The surface that this nanobody covers on its target, a tetratricopeptide repeat protein from Lysinibacillus, is built from helices and the loops beside them. One helix runs through the middle, presenting a glutamate, a small serine and alanine, and several larger hydrophobic side chains. A loop rich in aromatic residues lies to one side. Every structure and binding effect described here is a prediction made by computation, and none has been measured.

Target sequence: MKNKAIDTMISGLKEPLTDLEKSSAFIYIGQLYVDLKEYNKASEYFHKGLKIVEHQEFYFSPNFSKIIKIFIKNEELEKATYWLENFKRRIPFDKKFSKTR

Starting nanobody: QVQLVESGGGVVQAGGSLRLSCAASGSTSGILEMAWYRQAPGNVRRLVAAITIGVPSINYEDSVRGRFTISRDNAENTVSLQMNSLKPEDTAIYYCNVKSLRRETLPVDGSWGQGTQVTVSS

Folding the sequences together gives this model.
Amino acid sequence: MKNKAIDTMISGLKEPLTDLEKSSAFIYIGQLYVDLKEYNKASEYFHKGLKIVEHQEFYFSPNFSKIIKIFIKNEELEKATYWLENFKRRIPFDKKFSKTR
Amino acid sequence: QVQLVESGGGVVQAGGSLRLSCAASGSTSGILEMAWYRQAPGNVRRLVAAITIGVPSINYEDSVRGRFTISRDNAENTVSLQMNSLKPEDTAIYYCNVKSLRRETLPVDGSWGQGTQVTVSS
């Protein structure tokens, strides 16, 4: 079962990871759930990952636009708006955030 | 497992520059972070610079901030360390490290490169 790989990754989160490493792990897990077409779980992990580091500096990733699209696809427009506004506030740090739609 | 190959080390005068490169191959899915560590004689291996992958962030040891730049090639699992304004205190073996999300994800011998010597003479 493909979920066994995800279970293994979740158990790896018990290791001593920084907030940014934990966040990156949740983003990766969310992508795996997108591949399984489990969009509610994908959205849950994307949101949890970003929340861990919501007040920290980080650079733009093309994945952020994909994440926003998953929130919209899942009809979570408040969550999509929340993160789009968060990303817009980061433009002074990394102008590539202007690409997030 | 991930295989790591470092290159770019050498001998340089104080004030000079070097560029280190690390190529990751093999089982590269689930990489969370790529990093450079260094170990001077008689000291423990210490973080120099790291870049996270899923939520990209860059972290530098205070003594190298502003002088060293870590970067990742978008098309490859390659991380580079541009080292400028080198000082004798930067002399060390520099190691590439990858942290991955698998049950074997803790740093193990297979997650480290063999190291590349950097020597800065005054």

Residues are numbered sequentially along each chain, not by an antibody scheme. All three of the binder's complementarity-determining regions (CDRs) meet the central helix, and CDR2 also runs along the target's loop at Phe58 and Tyr59. Each trial makes a mutation in the incumbent, the best design so far, and is judged against it.

Trial 1 makes L101D in CDR3, where the binder's leucine rests against the target's Met9, Ala25, Tyr28 and Ile29. The mutation is predicted to be strongly deleterious, and the starting design remains the incumbent. The variant has no reliable placement on the target, so its contacts cannot be read. Aspartate probably pays heavily for giving up water to enter a largely nonpolar patch.

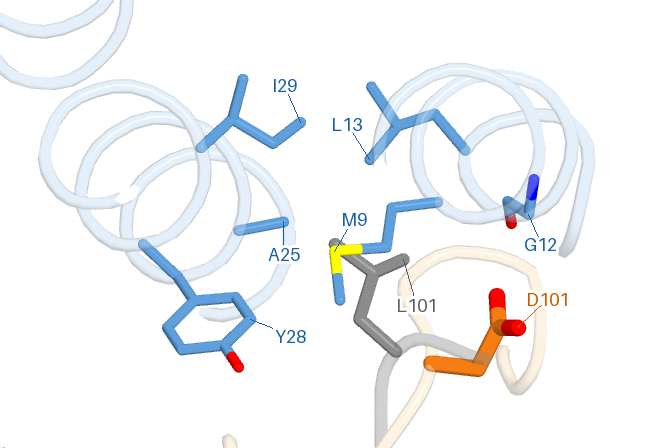
L101D, laid onto the earlier pose, with the old side chain in gray, the new one in orange and target residues including Met9, Ala25, Tyr28 and Ile29 in blue. Only one of the repeated predictions is pictured each time, with dashes for its possible hydrogen bonds; the text goes by what most predictions agree on, which may be fewer bonds.

Trial 2 tests I53L in CDR2, at an isoleucine that only grazes the target's Ser24. It is computed to be unfavorable and is dropped. Leucine makes the same marginal contact, so the interface does not explain the result. Moving the side chain's branch point may alter the shape the loop prefers.

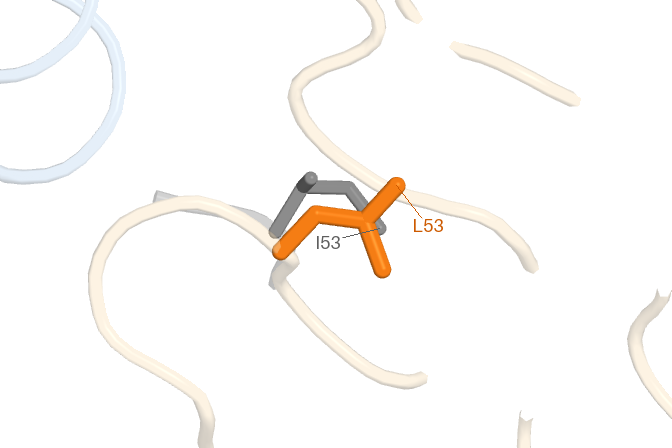
I53L, with no target residue near enough to be drawn.

In trial 3, P56M replaces a CDR2 proline that lies against the target's Tyr59 and Ser61 and shares a backbone-to-backbone hydrogen bond with Tyr59. The change is computed to be highly unfavorable and is discarded. No trustworthy complex emerges. Proline's ring restricts the backbone, and a flexible methionine may fail to hold it in line for that hydrogen bond.

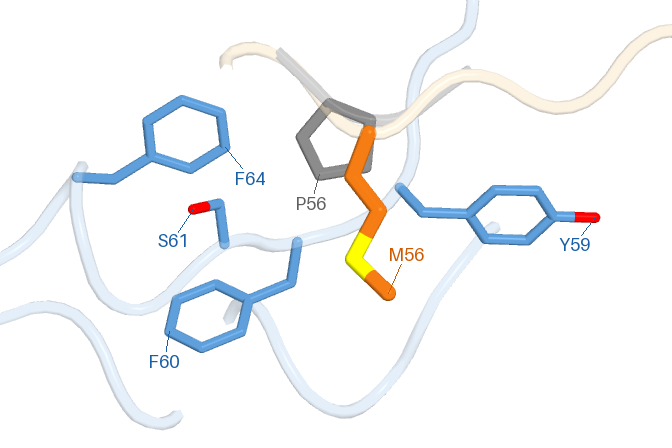
P56M beside the target's Tyr59, Phe60, Ser61 and Phe64.

Trial 4, L101Q, returns to the binder leucine that covers the target's Met9, Ala25, Tyr28 and Ile29. Glutamine is predicted to be strongly deleterious, so leucine stays. The variant's binding geometry is uncertain. Because glutamine is uncharged, the trouble at this position seems to extend beyond charge to polarity and the loss of hydrophobic surface.

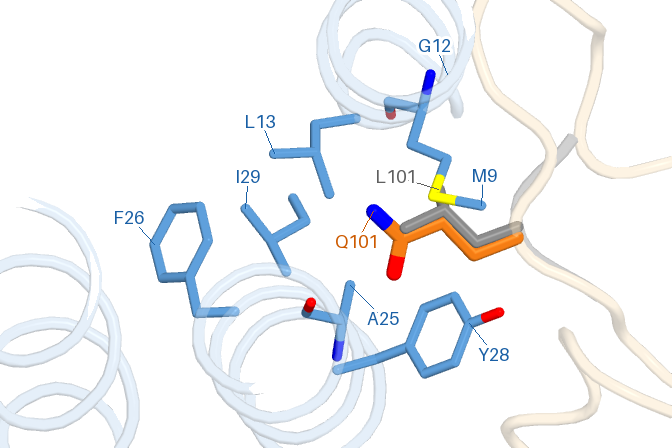
L101Q, laid onto the earlier pose, near the target's Met9, Ala25, Phe26, Tyr28 and Ile29.

Trial 5 introduces S57F in CDR2, where serine touches the target's Leu20. The mutation is predicted to be deleterious and is not kept. Phenylalanine retains Leu20 and reaches the target's Val53, Gln56, Glu57 and Phe58, while neighboring contacts shift: binder Val55 trades target Ser23 for Val53, and binder Leu32 replaces binder Glu33 against target Glu21. Making room for the ring may disturb the fit more than the added contacts repay.

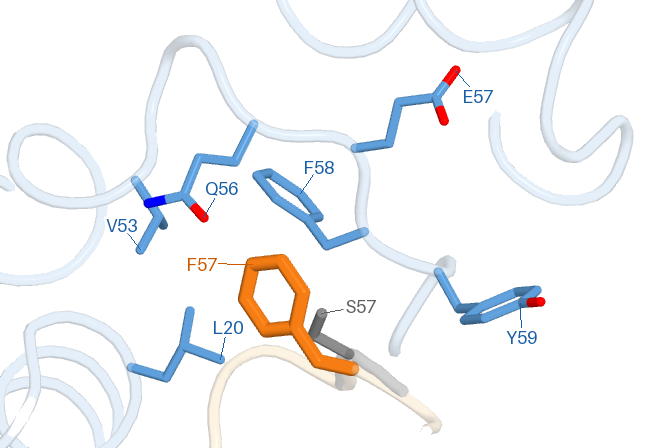
S57F with the target's Leu20, Val53, Gln56, Glu57, Phe58 and Tyr59.

With L101N, trial 6 again changes the CDR3 leucine seated on the target's Met9, Ala25, Tyr28 and Ile29. This is computed to be highly unfavorable, leaving the incumbent in place. The variant cannot be positioned with confidence. Asparagine is close to leucine in size and branching, which suggests that shape is insufficient without a nonpolar surface.

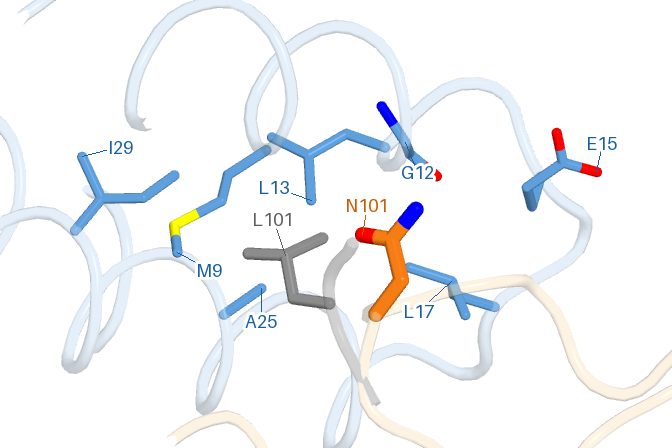
L101N, laid onto the earlier pose, near the target's Met9, Leu13, Leu17, Ala25 and Ile29.

Trial 7 makes V55W. This CDR2 valine nestles among the target's Ser23, Phe58 and Phe64, and its backbone forms a hydrogen bond to target Ser24. Tryptophan is predicted to be severely deleterious and is rejected. No dependable bound arrangement is found. The likely reason is steric, since a space between helix and loop that suits valine may have no room for an indole ring.

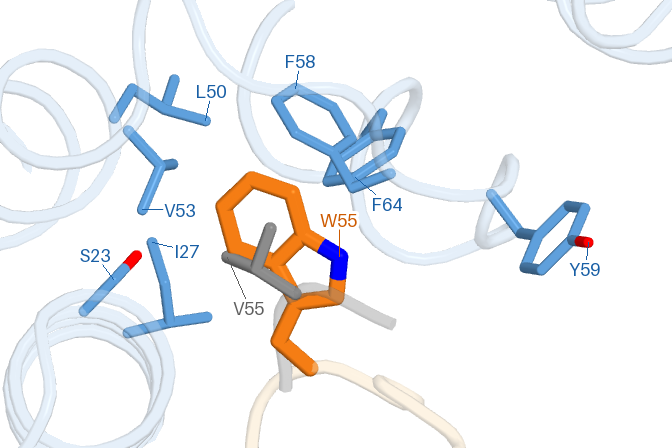
V55W among target residues including Ser23, Ile27, Phe58 and Phe64.

Trial 8 examines R103F in CDR3, where arginine just brushes the target's Thr8. The substitution is computed to be unfavorable, and arginine is retained. Phenylalanine settles against the target's Ala5 and Met9, but the binder's Glu33 and Lys99 both lose their packing against target Glu21. The new contact at the edge may draw the binder away from a better fit at the center.

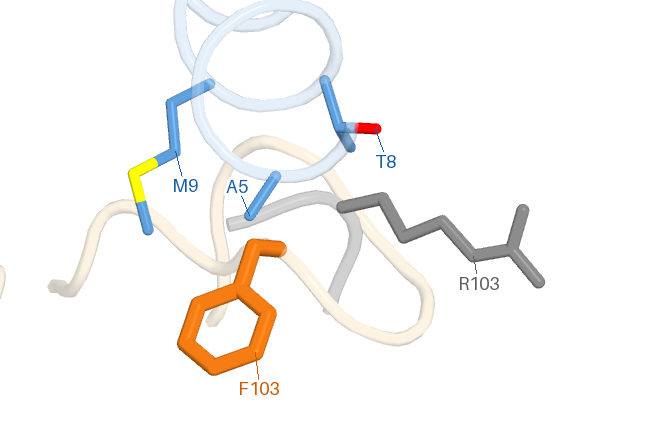
R103F, with the old binder laid onto the new pose, beside the target's Ala5, Thr8 and Met9.

In trial 9, L32G changes the binder's CDR1 leucine, which lies over the target's Ser24 and Ala25. Glycine is predicted to be strongly deleterious and is not adopted. The resulting complex is too uncertain to interpret. Small target side chains leave room on the helix that leucine can fill, and glycine probably leaves that space empty while loosening CDR1.

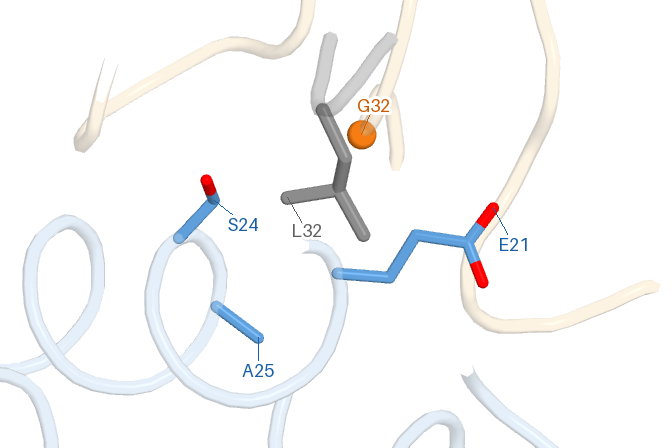
L32G facing the target's Glu21, Ser24 and Ala25.

Trial 10, P56Q, revisits the CDR2 proline that contacts the target's Ser61 and pairs with the backbone of target Tyr59. The incumbent stands, as the mutation is computed to be highly unfavorable. No credible placement results. With polar glutamine faring like nonpolar methionine, the position appears to depend on proline's compact shape or its backbone constraint.

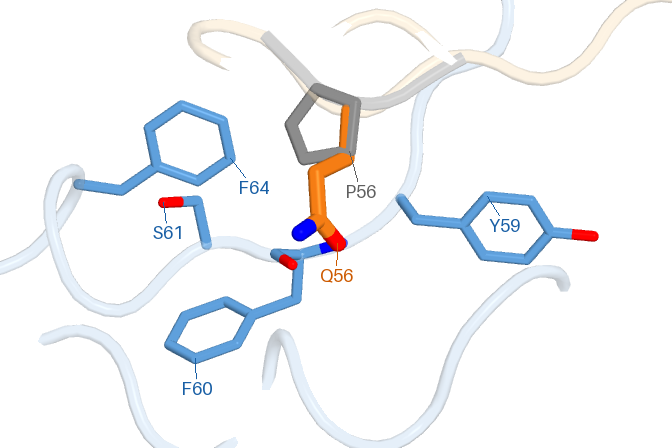
P56Q beside the target's Tyr59, Phe60, Ser61 and Phe64.

Trial 11 makes L101E at the binder's contact with target Met9, Ala25, Tyr28 and Ile29. Glutamate is predicted to be strongly deleterious and is discarded. Its contacts cannot be assigned reliably. Acids and amides, shorter or longer, all behave alike here, which points to the loss of leucine's hydrophobic packing as the common cause.

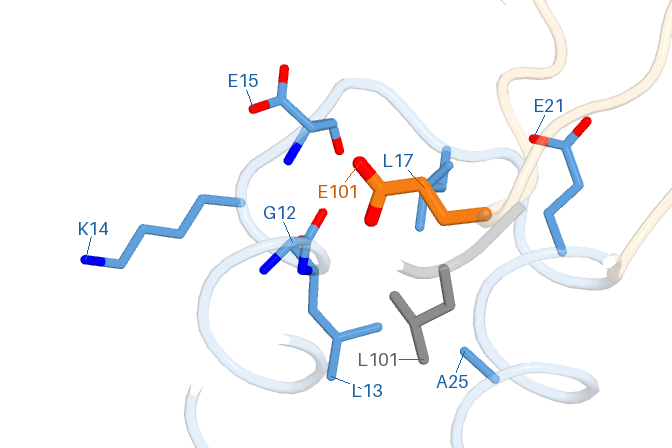
L101E, laid onto the earlier pose, near the target's Leu13, Lys14, Glu15, Leu17, Glu21 and Ala25.

Trial 12 tests I58P in CDR2, where isoleucine leans on the target's Tyr59. Proline is computed to be highly unfavorable, so the starting design is still the incumbent. The variant finds no well-defined seat on the target. Proline removes a backbone NH as well as the branched side chain, and it may distort the segment that follows the target's loop.

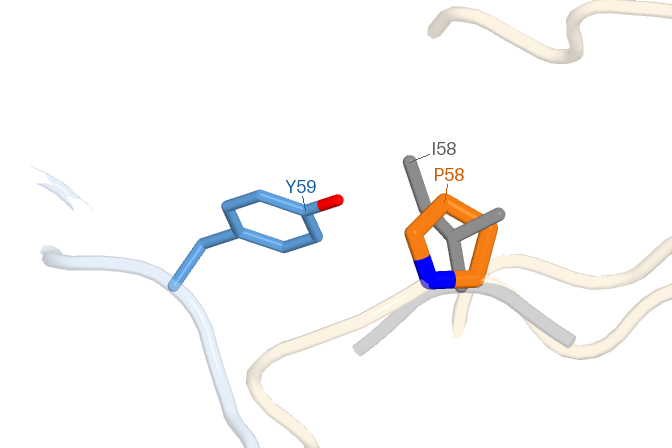
I58P, laid onto the earlier pose, next to the target's Tyr59.

Trial 13 introduces G54Q at a CDR2 glycine whose backbone forms a hydrogen bond to the target's Ser24. The mutation is predicted to be beneficial, and the variant becomes the incumbent. Glutamine keeps that bond, lies against the target's Ser24, Ile27 and Tyr28, and adds a hydrogen bond to target Asn63. Elsewhere, binder Val108 meets target Glu15. The side chain probably fills vacant space along the helix without displacing its neighbors.

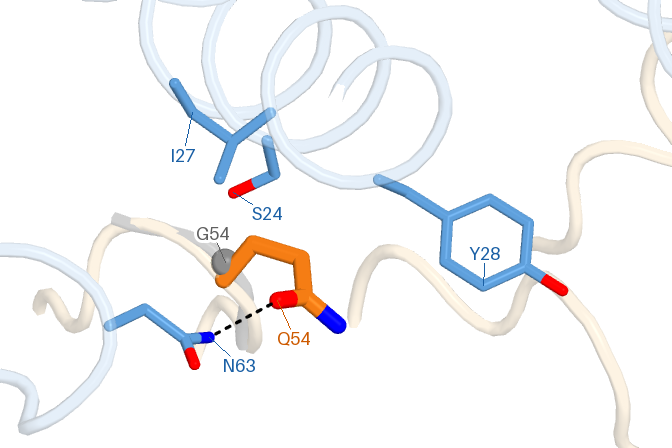
G54Q with the target's Ser24, Ile27, Tyr28 and Asn63.

In trial 14, E33R changes a CDR1 glutamate that sits against the target's Glu21, which carries the same charge. Arginine is computed to be highly favorable and joins G54Q in the incumbent. It stays in contact with Glu21 and now forms a salt bridge to it, although binder Gln54 loses its hydrogen bond to target Asn63. Relief of the repulsion between the carboxylates is a likely source of the gain, and the new attraction may contribute.

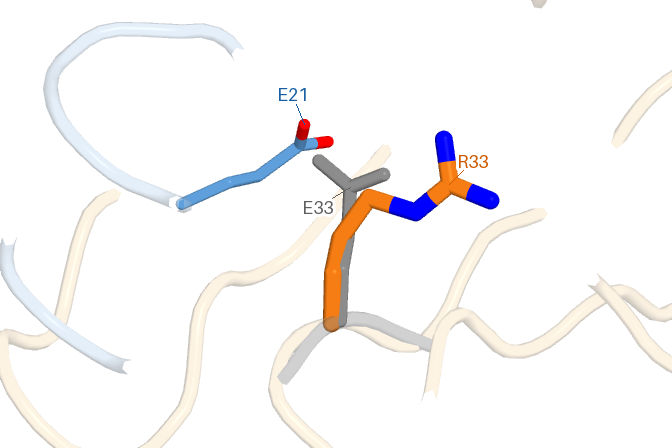
E33R opposite the target's Glu21.

Trial 15 makes S29F in CDR1, where the incumbent's serine forms a hydrogen bond to the target's Tyr28. Phenylalanine is predicted to be deleterious and is left behind. The ring contacts the target's Met9, Tyr28 and Leu32. Hydrogen bonds also appear from the backbone of binder Gly30 to Tyr28, and from binder Gln54 to target Ser24 and Asn63. These gains do not explain the outcome, though the small hydroxyl may simply suit this spot better than a bulky ring.

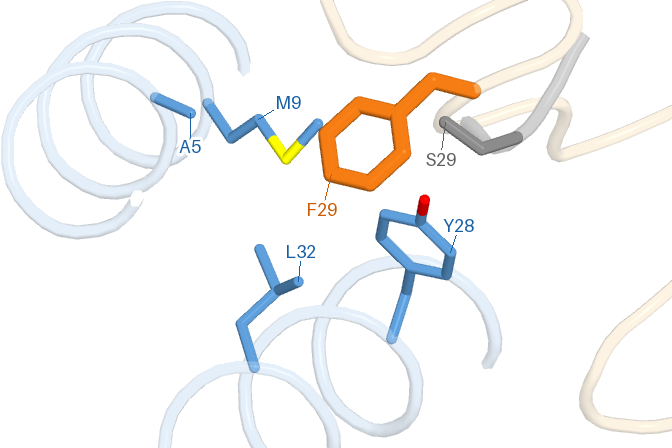
S29F near the target's Ala5, Met9, Tyr28 and Leu32.

Trial 16 tests P107K, at a CDR3 proline that rests on the target's Gly12. The change is computed to be favorable and is carried forward with G54Q+E33R. Lysine itself makes no persistent contact with the target, but binder Lys99 now reaches target Leu17, and binder Arg103 reaches target Leu32. The benefit is probably indirect, with the loss of proline's constraint letting the rest of CDR3 settle more closely.

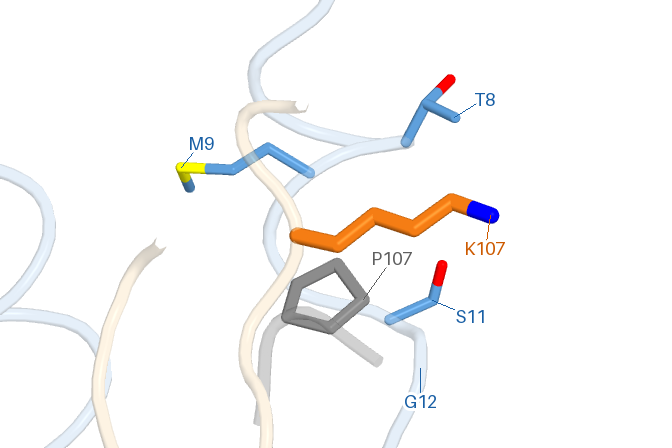
P107K with the target's Thr8, Met9, Ser11 and Gly12.

Trial 17, R33S, replaces the CDR1 arginine that touches the target's Glu21 and forms a salt bridge with it. Serine is predicted to be neutral, and the incumbent keeps arginine. The serine contacts Glu21 and forms a hydrogen bond to it. Elsewhere, binder Lys107 meets target Met9, binder Val108 pairs backbones with target Ser11, and binder Arg45 approaches the like-charged target Lys14. Since serine does about as well as arginine, the gain from E33R probably owes more to removing the negative charge than to making a salt bridge.

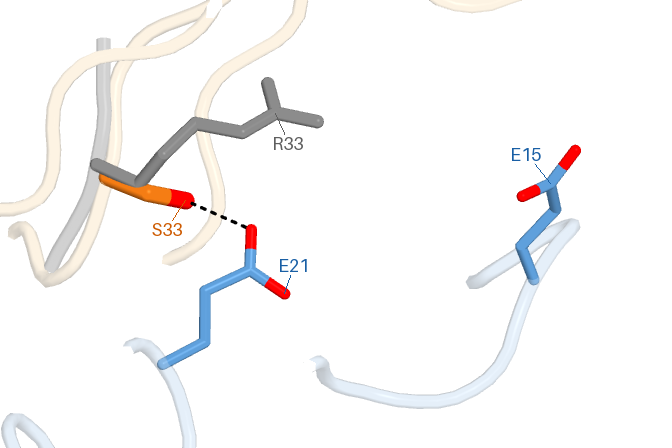
R33S with the target's Glu15 and Glu21.

The best design overall is E33R+G54Q+P107K. Together these mutations are predicted to be strongly beneficial relative to the start, and the interface is modelled with confidence.

Final nanobody: QVQLVESGGGVVQAGGSLRLSCAASGSTSGILRMAWYRQAPGNVRRLVAAITIQVPSINYEDSVRGRFTISRDNAENTVSLQMNSLKPEDTAIYYCNVKSLRRETLKVDGSWGQGTQVTVSS

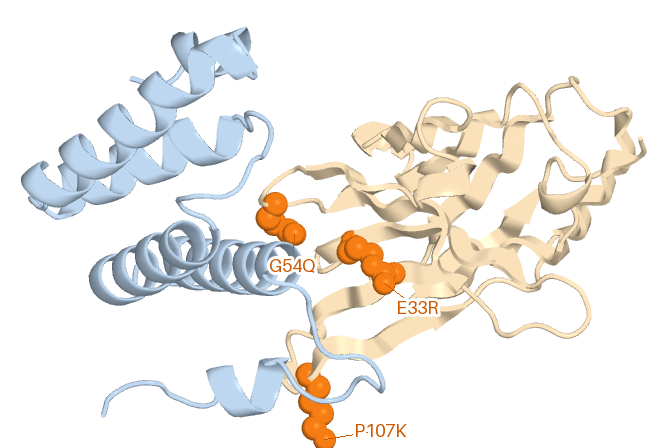
The whole final complex, with the target in pale blue, the binder in pale orange and the side chains changed by E33R+G54Q+P107K as orange spheres.

The predictions favor a binder that covers this target's central helix with hydrophobic side chains. Binder Leu32 lies over target Ser24 and Ala25, and binder Leu101 lies against target Tyr28 and Ile29. Glycine at the first position and acids or amides at the second are strongly disfavored. Near target Glu21, which also pairs with binder Lys99, the predictions favor a positive or small hydrogen-bonding side chain at binder position 33 over glutamate.

In the binder's CDR2, they favor a close fit to the helix and the aromatic loop: glutamine at 54 to reach target Ile27 and Tyr28, a compact valine at 55, and proline at 56 and isoleucine at 58 against target Tyr59. Isoleucine is also preferred to leucine at binder position 53. The value of proline depends on its place in the binder, since it is favored at 56, strongly disfavored at 58 and bettered by lysine at 107. Large aromatic side chains at binder positions 29, 55, 57 and 103 are best avoided, as those tried are computed to be unfavorable even where they touch more of the target.